# Reading a Nanobody Interface on Rat CD59

The target is the UPAR/Ly6 domain of rat CD59, a cell-surface protein that restrains complement attack. The binder is a nanobody of 118 residues. Both chains are numbered sequentially from the first residue shown, not by an antibody scheme.

Target sequence: LRCYNCLDPVSSCKTNSTCSPNLDACLVAVSGKQVYQQCWRFSDCNAKFILSRLEIANVQYRCCQADLCNKSFEDKPNNGAISLLGKT

Starting binder sequence: QVQLQESGGGLVQAGGSLRLSCAASGTVSSIHYVGWYRQAPGKERELVAGILRLGLSQYADSVKSRFTISRDNAKNTVYLQMNSLKPEDTAVYYCAARLRDSPDISYWGQGTQVTVSS

Predicted starting complex, target first:
């Protein structure tokens, strides 16, 4: 699985990588104006883990299970991709 | 205010190792993210590695498995361990910090030169 990976707040995340085998999802998380994109474990796709791991106070998030599906929070993944949406 | 001081750059043979340090001073509790960036002559500055206060980290694909970012919160210092260095790693390396309440990088270090000879 390949995901976009950015921890620095940029207008467009261009960095992507192959996830470690135990990370089976891509995360896109928004907190205020900051956007975070990471390889993630789908079972950890919940507000508690996301808030603690990203060290943020509030979040809207989506996890998805297709290559590069975490490009932006506003764009839904391609058809057939499993995804999970949430917020605080 | 935050000040960032890089150290540890230098000249090294291909296949060698260097460890860069980024010492932060000032209002360091406000720092959320620290990243290492590099810029080679005639190229844009690019991400090398970044780390959050609790240790979540990321790497550029070109340095994955060769470089390790880490931090010592007691010393307010972030490290970049660079192993298996290649001539293409030659660049000025910058430490940068983003504060918790800012959307952008707020502070940059002066840079430290890394030169890898073949």
């Amino acid at each position: 699985l390949r995901c976009y990976n950015c921890l620095d707040p940029v207008s467009s995340c261009k960095t992507n990588s192959t996830c470690s085998p135990n990370l089976d999802a891509c995360l896109v998380a928004v907190s205020g104006k900051q956007v975070y994109q990471q390889c993630w474990r789908f079972s950890d796709c919940n507000a508690k883990f996301i808030l603690s791991r990203l060290e943020i106070a509030n979040v809207q998030y989506r996890c998805c299970q297709a290559d590069l599906c975490n490009k932006s929070f506003e764009d839904k993944p391609n058809n057939g991709a499993i995804s999970l949406l949430g917020k605080t | 205010q935050v000040q960032l001081q890089e150290s540890g750059g230098g000249l090294v043979q291909a296949g060698g190792s260097l460890r860069l340090s980024c010492a932060a001073s000032g209002t360091v509790s406000s720092i959320h993210y620290v990243g290492w960036y590099r810029q080679a002559p005639g190229k844009e500055r690019e991400l090398v590695a970044g780390i959050l206060r609790l240790g979540l980290s990321q790497y550029a694909d070109s340095v994955k498995s060769r470089f390790t970012i880490s931090r010592d919160n007691a010393k307010n210092t972030v490290y970049l361990q660079m192993n298996s260095l290649k001539p293409e790693d030659t660049a000025v390396y910058y430490c940068a910090a983003r504060l918790r309440d800012s959307p952008d990088i707020s502070y940059w270090g002066q840079g430290t030169q890394v030169t890898v000879s073949s």

The structures and binding outcomes described here were all computed from predicted interfaces; none has been measured.

## The site and the starting contacts

The binder's CDR2 did much of the work in the starting model. Its L52 lay against the target's L7 and L54, its Q58 reached C6, L7 and N5, and the backbones of its R53 and L54 hydrogen-bonded to the target's E55. From CDR1, H32 packed against the target's Y36 and Y33 sat on L7 and D8. CDR3 added R98, near L7 and P9, and P103, near K33. This was the first working design.

## The CDR2 tip at E55

The first mutant carried L54W. This substitution was predicted to reduce affinity for the target sharply. The binder's L54 had packed on the target's E55 and hydrogen-bonded to it through its backbone; with tryptophan, no reliable interface was modelled, so there were no new contacts to read. Tryptophan's much larger side chain may not have fitted. L54 stayed.

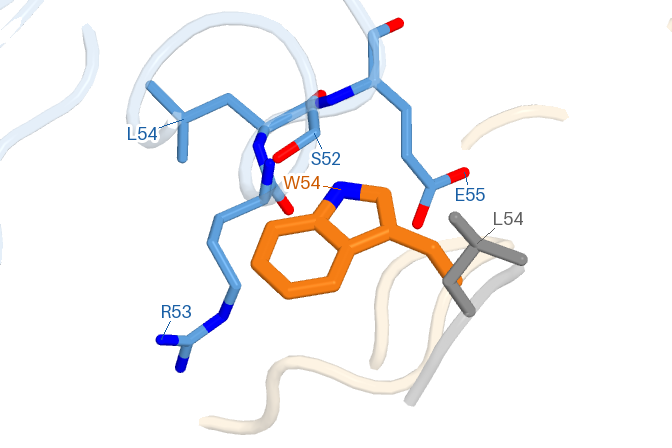
Close-up of L54W, laid onto the earlier pose, with the old side chain in gray, the new one in orange and the target's S52, R53, L54 and E55 in blue. These views use one predicted model apiece and draw its polar contacts as dashes; the text counts only contacts that most of the models share.

The next mutant joined two swaps, Y33H + L56G. Mutant against working design: the mutant was predicted to bind far more weakly. Y33 had packed on the target's L7 and D8, while L56 had only grazed L7, Q38, R53 and L54. The model gave no trustworthy placement for either new residue. Both swaps removed side-chain bulk, a possible cause, but the pair does not show which one mattered. Neither was kept.

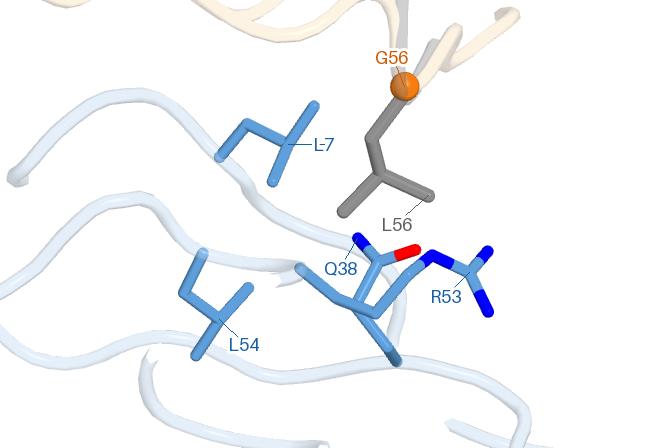
Close-up of L56G, laid onto the earlier pose, with the target's L7, Q38, R53 and L54.

A third mutant returned to the tip with L54V. It was predicted to be much less potent at binding the target than the working design. Again the model could not settle on an interface, so the fate of L54's contacts with E55 is unknown. Valine is only slightly smaller than leucine, which suggests that this position is sensitive to side-chain shape. Leucine remained.

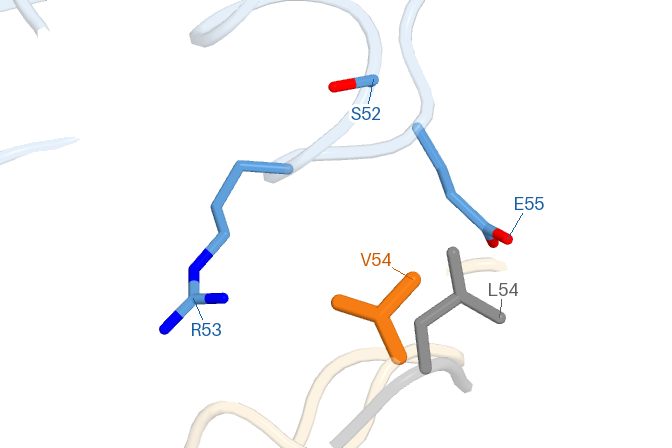
Close-up of L54V, with the target's S52, R53 and E55.

Then came L54G, which removed the side chain altogether. The substitution was predicted to reduce affinity, though less severely than tryptophan or valine had. G54 kept the backbone hydrogen bond to the target's E55 but lost the packing there. The binder's R53 also lost its backbone bond to E55, while R98 gained a salt bridge with D8. The lost leucine packing probably contributed, but the contacts do not explain why valine fared worse than glycine. The working design was unchanged.

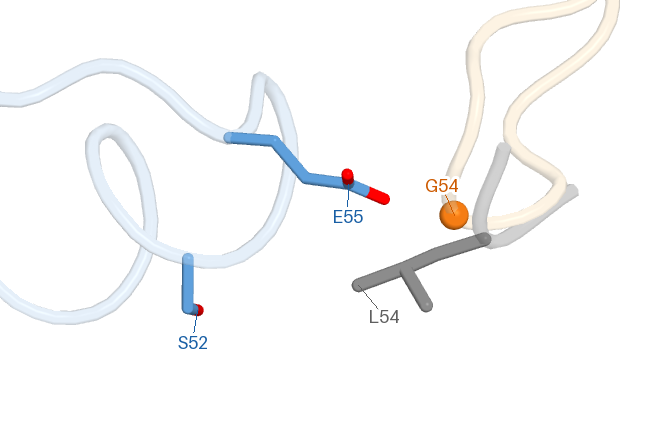
Close-up of L54G, with the target's S52 and E55.

## CDR3, and its partner across the site

In CDR3, the next mutant carried P103D. Mutant against working design: the two were predicted to bind about equally well. P103 had packed on the target's K33, and D103 did the same. Opposite charges might have been expected to help, but no salt bridge was modelled, which may be why little changed. Proline was retained.

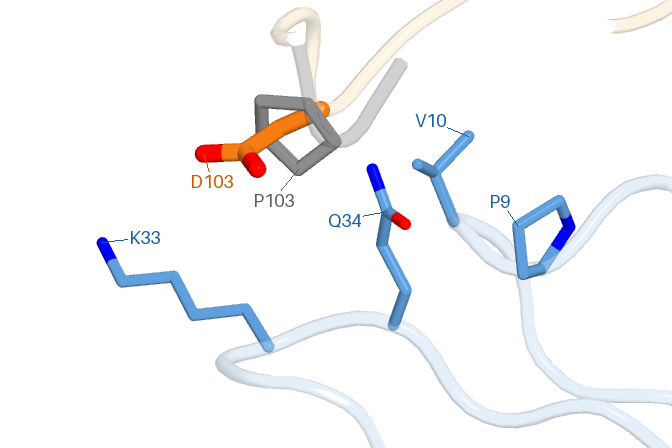
Close-up of P103D, with the target's P9, V10, K33 and Q34.

R53N + R98K changed CDR2 and CDR3 together. The double mutant was predicted to be more potent at binding the target than the working design. N53 kept the backbone hydrogen bond to the target's E55 and added one from its side chain. K98 lost R98's hydrogen bond to the backbone of L7, but packed on P9 and Q34. Asparagine's polar side chain plausibly suits E55, though the gain cannot be divided between the swaps. Both were carried forward.

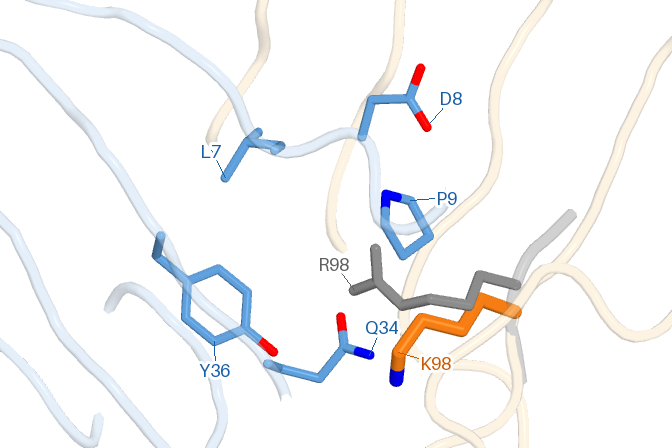
Close-up of R98K, with the target's L7, D8, P9, Q34 and Y36.

## CDR1 against Y36

H32N tested the main CDR1 contact. The substitution was predicted to reduce affinity greatly. H32 had packed on the target's Y36 and hydrogen-bonded to the backbone of L54 and E55; N32 held no steady contact with the target. The binder's N53 also lost its side-chain bond to E55. Asparagine is smaller and has no aromatic ring, so it probably could not replace histidine against Y36. H32 stayed.

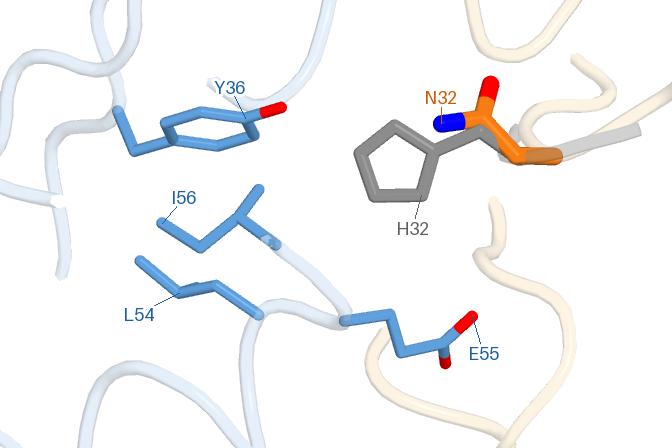
Close-up of H32N, with the target's Y36, L54, E55 and I56.

## The CDR2 strand beside L7

The next swap was Q58E. Mutant against working design: the mutant was predicted to bind more tightly. E58 still packed on the target's C6 and L7 and hydrogen-bonded to the backbone of L7, but no longer to that of D8. Nearby, the binder's L56 gained packing on R53 and L54, and S57 gained a backbone bond to N5, while Y33 and Y37 lost contacts with D8. The improvement may lie in these neighboring gains, since E58's own contacts did not increase. Q58E joined the working design.

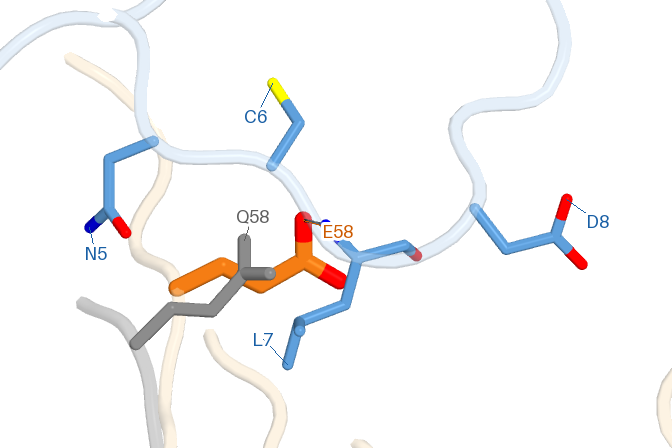
Close-up of Q58E, with the target's N5, C6, L7 and D8.

N53D + Y59D placed two acids in CDR2. The pair was predicted to make the binder much less potent than the working design. N53 had bonded to and packed on the target's E55, whereas Y59 had only brushed T15. The mutant's interface could not be modelled with confidence. Repulsion between D53 and E55 is a likely contributor, but the swaps were not separated. Neither was adopted.

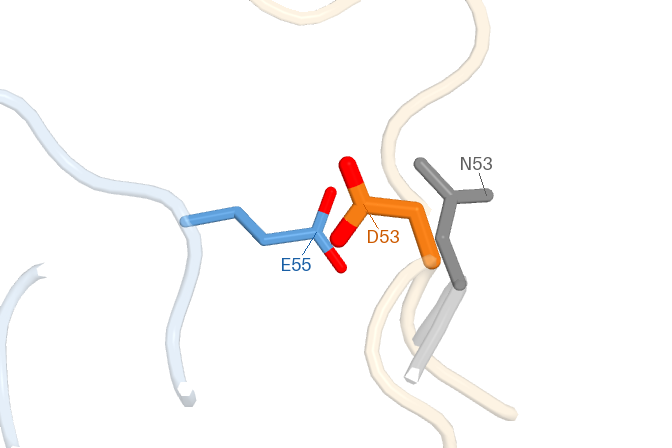
Close-up of N53D, laid onto the earlier pose, with the target's E55.

G50A + S57T made two small enlargements. Together these substitutions were predicted to reduce affinity greatly. A50 touched the target's L7 as lightly as G50 had. T57 kept its backbone bond to N5 but lost the one to Q38, and the binder's D61 lost its packing on T15. Added bulk may have disturbed the strand, though these modest contact losses do not fully explain so large a drop. G50 and S57 were retained.

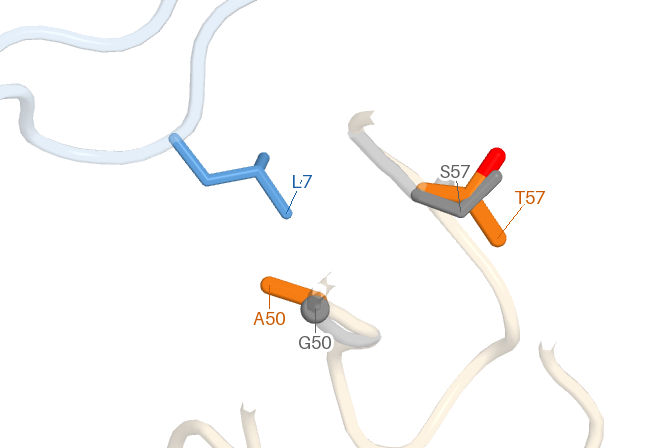
Close-up of S57T and G50A, with the target's L7.

L52F tested the leucine lying between the target's L7 and L54. Mutant against working design: the mutant was predicted to bind far more weakly. No dependable interface was modelled for F52, so its contacts are unknown. Phenylalanine is also hydrophobic, which suggests that size or shape was the difficulty. L52 stayed.

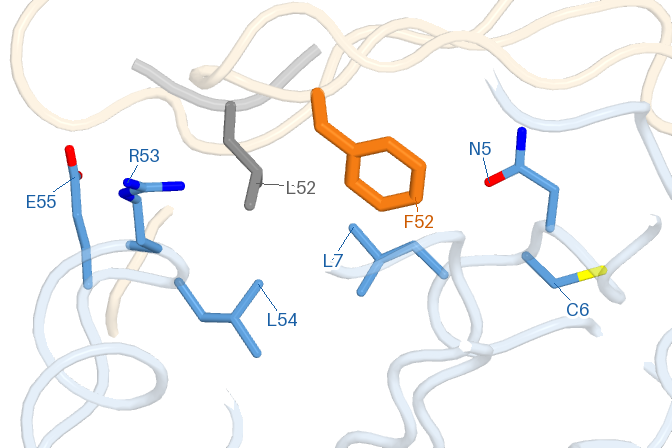
Close-up of L52F, with the target's N5, C6, L7, R53, L54 and E55.

## The CDR3 edge, then CDR2 again

S102T made a small change in CDR3. It was predicted to leave the binder about as potent as the working design. S102 had lightly touched the target's Q34, and T102 formed a backbone hydrogen bond to it. The added bond brought no predicted benefit, perhaps because this contact is peripheral. Serine was kept.

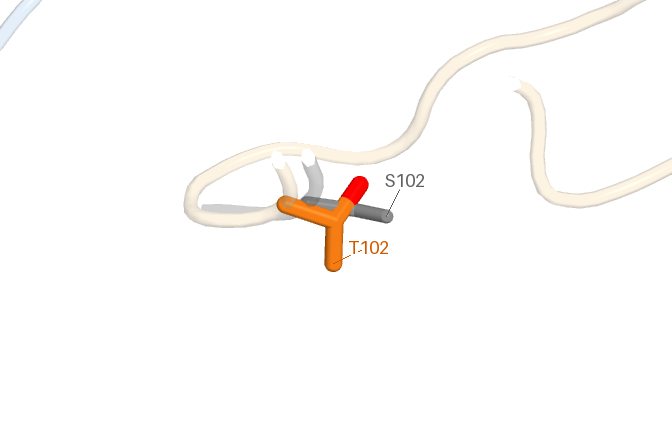
Close-up of S102T, with no target residue close enough to be drawn.

E58N revisited position 58. The substitution was predicted to reduce affinity greatly. N58 packed on the target's N5 and L7 but lost C6, and its hydrogen bond moved from the backbone of L7 to that of N5. The binder's N53 lost its side-chain contacts with E55, although D61 regained a salt bridge with R2. Asparagine is shorter than either glutamate or the original glutamine, so reach may matter here. E58 remained.

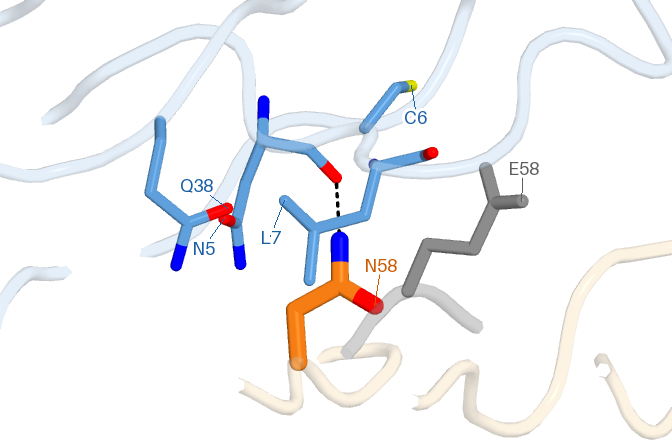
Close-up of E58N, with the target's N5, C6, L7 and Q38.

Next door, Y59M replaced an aromatic side chain with a flexible one. Mutant against working design: the mutant was predicted to bind more tightly. Y59 had barely met the target's T15, and M59 made only faint contact with N5 and T15. The contacts do not explain the gain. Y59M was carried forward.

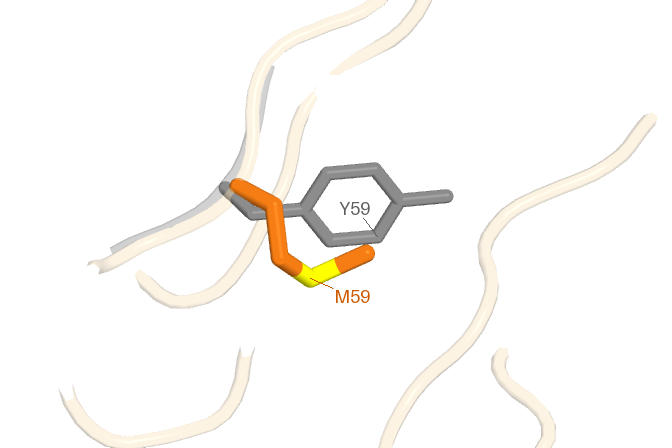
Close-up of Y59M, with no target residue close enough to be drawn.

L52Y + N53K altered two neighbors. The pair was predicted to make the binder much less potent than the working design. L52 had packed on the target's L7 and L54, and N53 had bonded to E55; neither replacement could be placed reliably. Tyrosine's bulk is a plausible problem, as L52F had also fared badly, but the pair leaves the blame unassigned. Both original residues stayed.

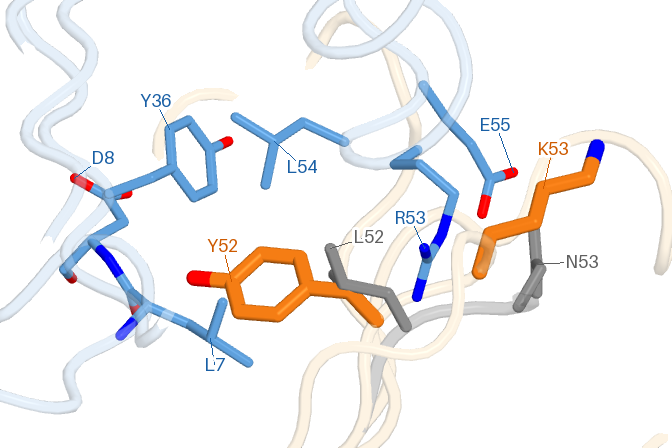
Close-up of L52Y and N53K, laid onto the earlier pose, with the target's L7, D8, Y36, R53, L54 and E55.

G50Y + L56M came next. These substitutions were predicted to reduce affinity greatly. G50 had lightly touched the target's L7, while L56 had packed on Q38, W40, R53 and L54. The model offered no dependable view of the new contacts. Replacing glycine with bulky tyrosine may have caused a clash, but L56M was not tested alone. Neither swap was kept.

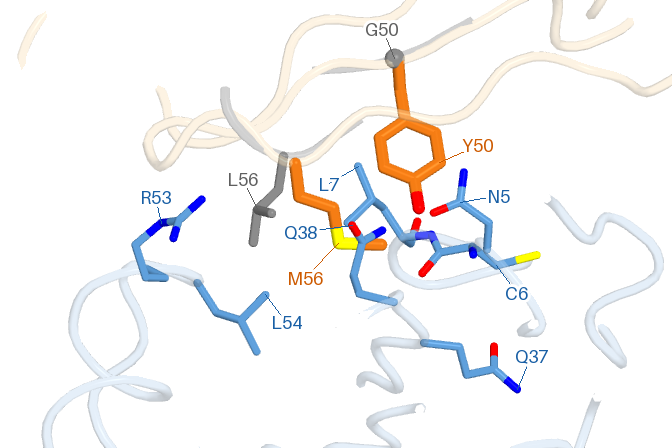
Close-up of L56M and G50Y, laid onto the earlier pose, with the target's N5, C6, L7, Q37, Q38, R53 and L54.

L56T + S102R paired CDR2 with CDR3. Mutant against working design: the two were predicted to bind about equally well. T56 kept its packing on the target's Q38 and gained a hydrogen bond to the backbone of R53, but lost its packing on W40, R53 and L54. R102 still only skimmed Q34. The new polar contact may have offset the lost packing, though the two swaps could also have masked each other. The working design stood.

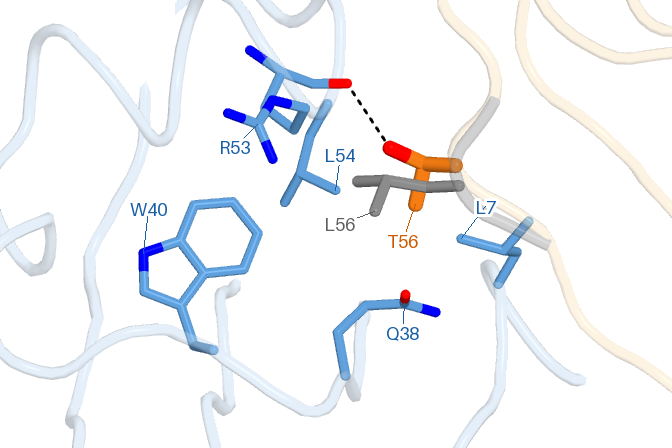
Close-up of L56T, with the target's L7, Q38, W40, R53 and L54.

N53K + L56Y also fell within CDR2. The pair was predicted to make the binder less potent than the working design. Y56 preserved L56's packing on the target's Q38, W40, R53 and L54. K53 still packed on E55 but lost both hydrogen bonds, and the binder's L54 lost its backbone bond to E55 as well. The lost hydrogen bonds probably outweighed any benefit from lysine's opposite charge, though the swaps were not isolated. Neither was adopted.

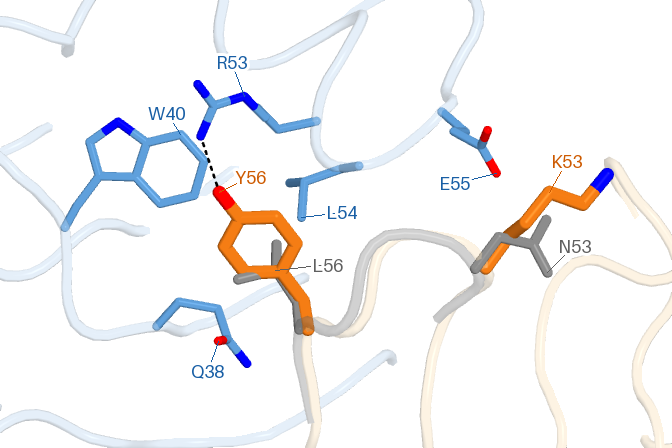
Close-up of L56Y and N53K, with the target's Q38, W40, R53, L54 and E55.

## The final design

The best design was therefore the starting nanobody with R53N + R98K + Q58E + Y59M, predicted to bind far better than the start. In its model, K98 formed a salt bridge with the target's D8, and R100 formed one with E55.

Final binder sequence: QVQLQESGGGLVQAGGSLRLSCAASGTVSSIHYVGWYRQAPGKERELVAGILNLGLSEMADSVKSRFTISRDNAKNTVYLQMNSLKPEDTAVYYCAAKLRDSPDISYWGQGTQVTVSS

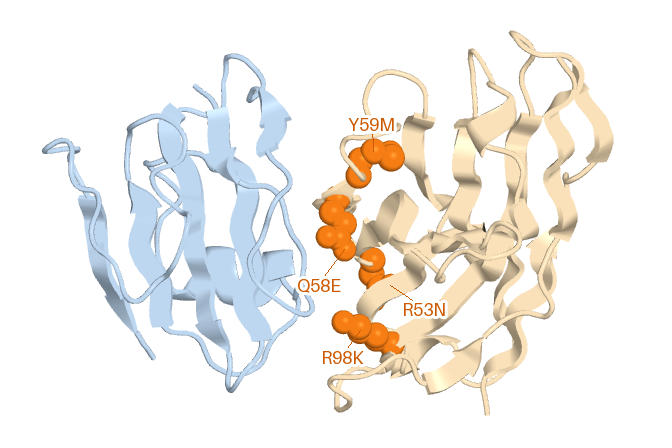
The whole final complex, with the target in pale blue, the binder in pale orange and the side chains that differ from the start as orange spheres.

## What this target wants from a binder

The predictions favor a CDR2 built around two leucines. L54 packed on the target's E55, and tryptophan, valine and glycine each fared worse there. L52 covered L7 and L54; phenylalanine fared much worse alone, as did tyrosine within a pair. Bulky aromatics are best avoided at both positions.

Beside E55, the predictions favored asparagine at position 53, where it could hydrogen-bond through both backbone and side chain. Aspartate and lysine appeared only in losing pairs, so the case against them is suggestive. At position 58, a side chain long enough to meet C6 and L7 was favored: glutamate improved on glutamine, and the shorter asparagine did badly. Methionine was preferred to tyrosine at 59, for reasons the contacts do not show.

In CDR1, H32 suited Y36, and asparagine was a poor substitute. In CDR3, lysine at 98 suited the surface near D8, although its benefit was never separated from that of R53N. Positions 102 and 103 seemed tolerant, with S102T and P103D each close to neutral. Changes at G50 came only in losing pairs, so keeping glycine there is the cautious choice. Position 56 is less settled: L56T was part of a neutral pair, while glycine, methionine and tyrosine came in losing ones.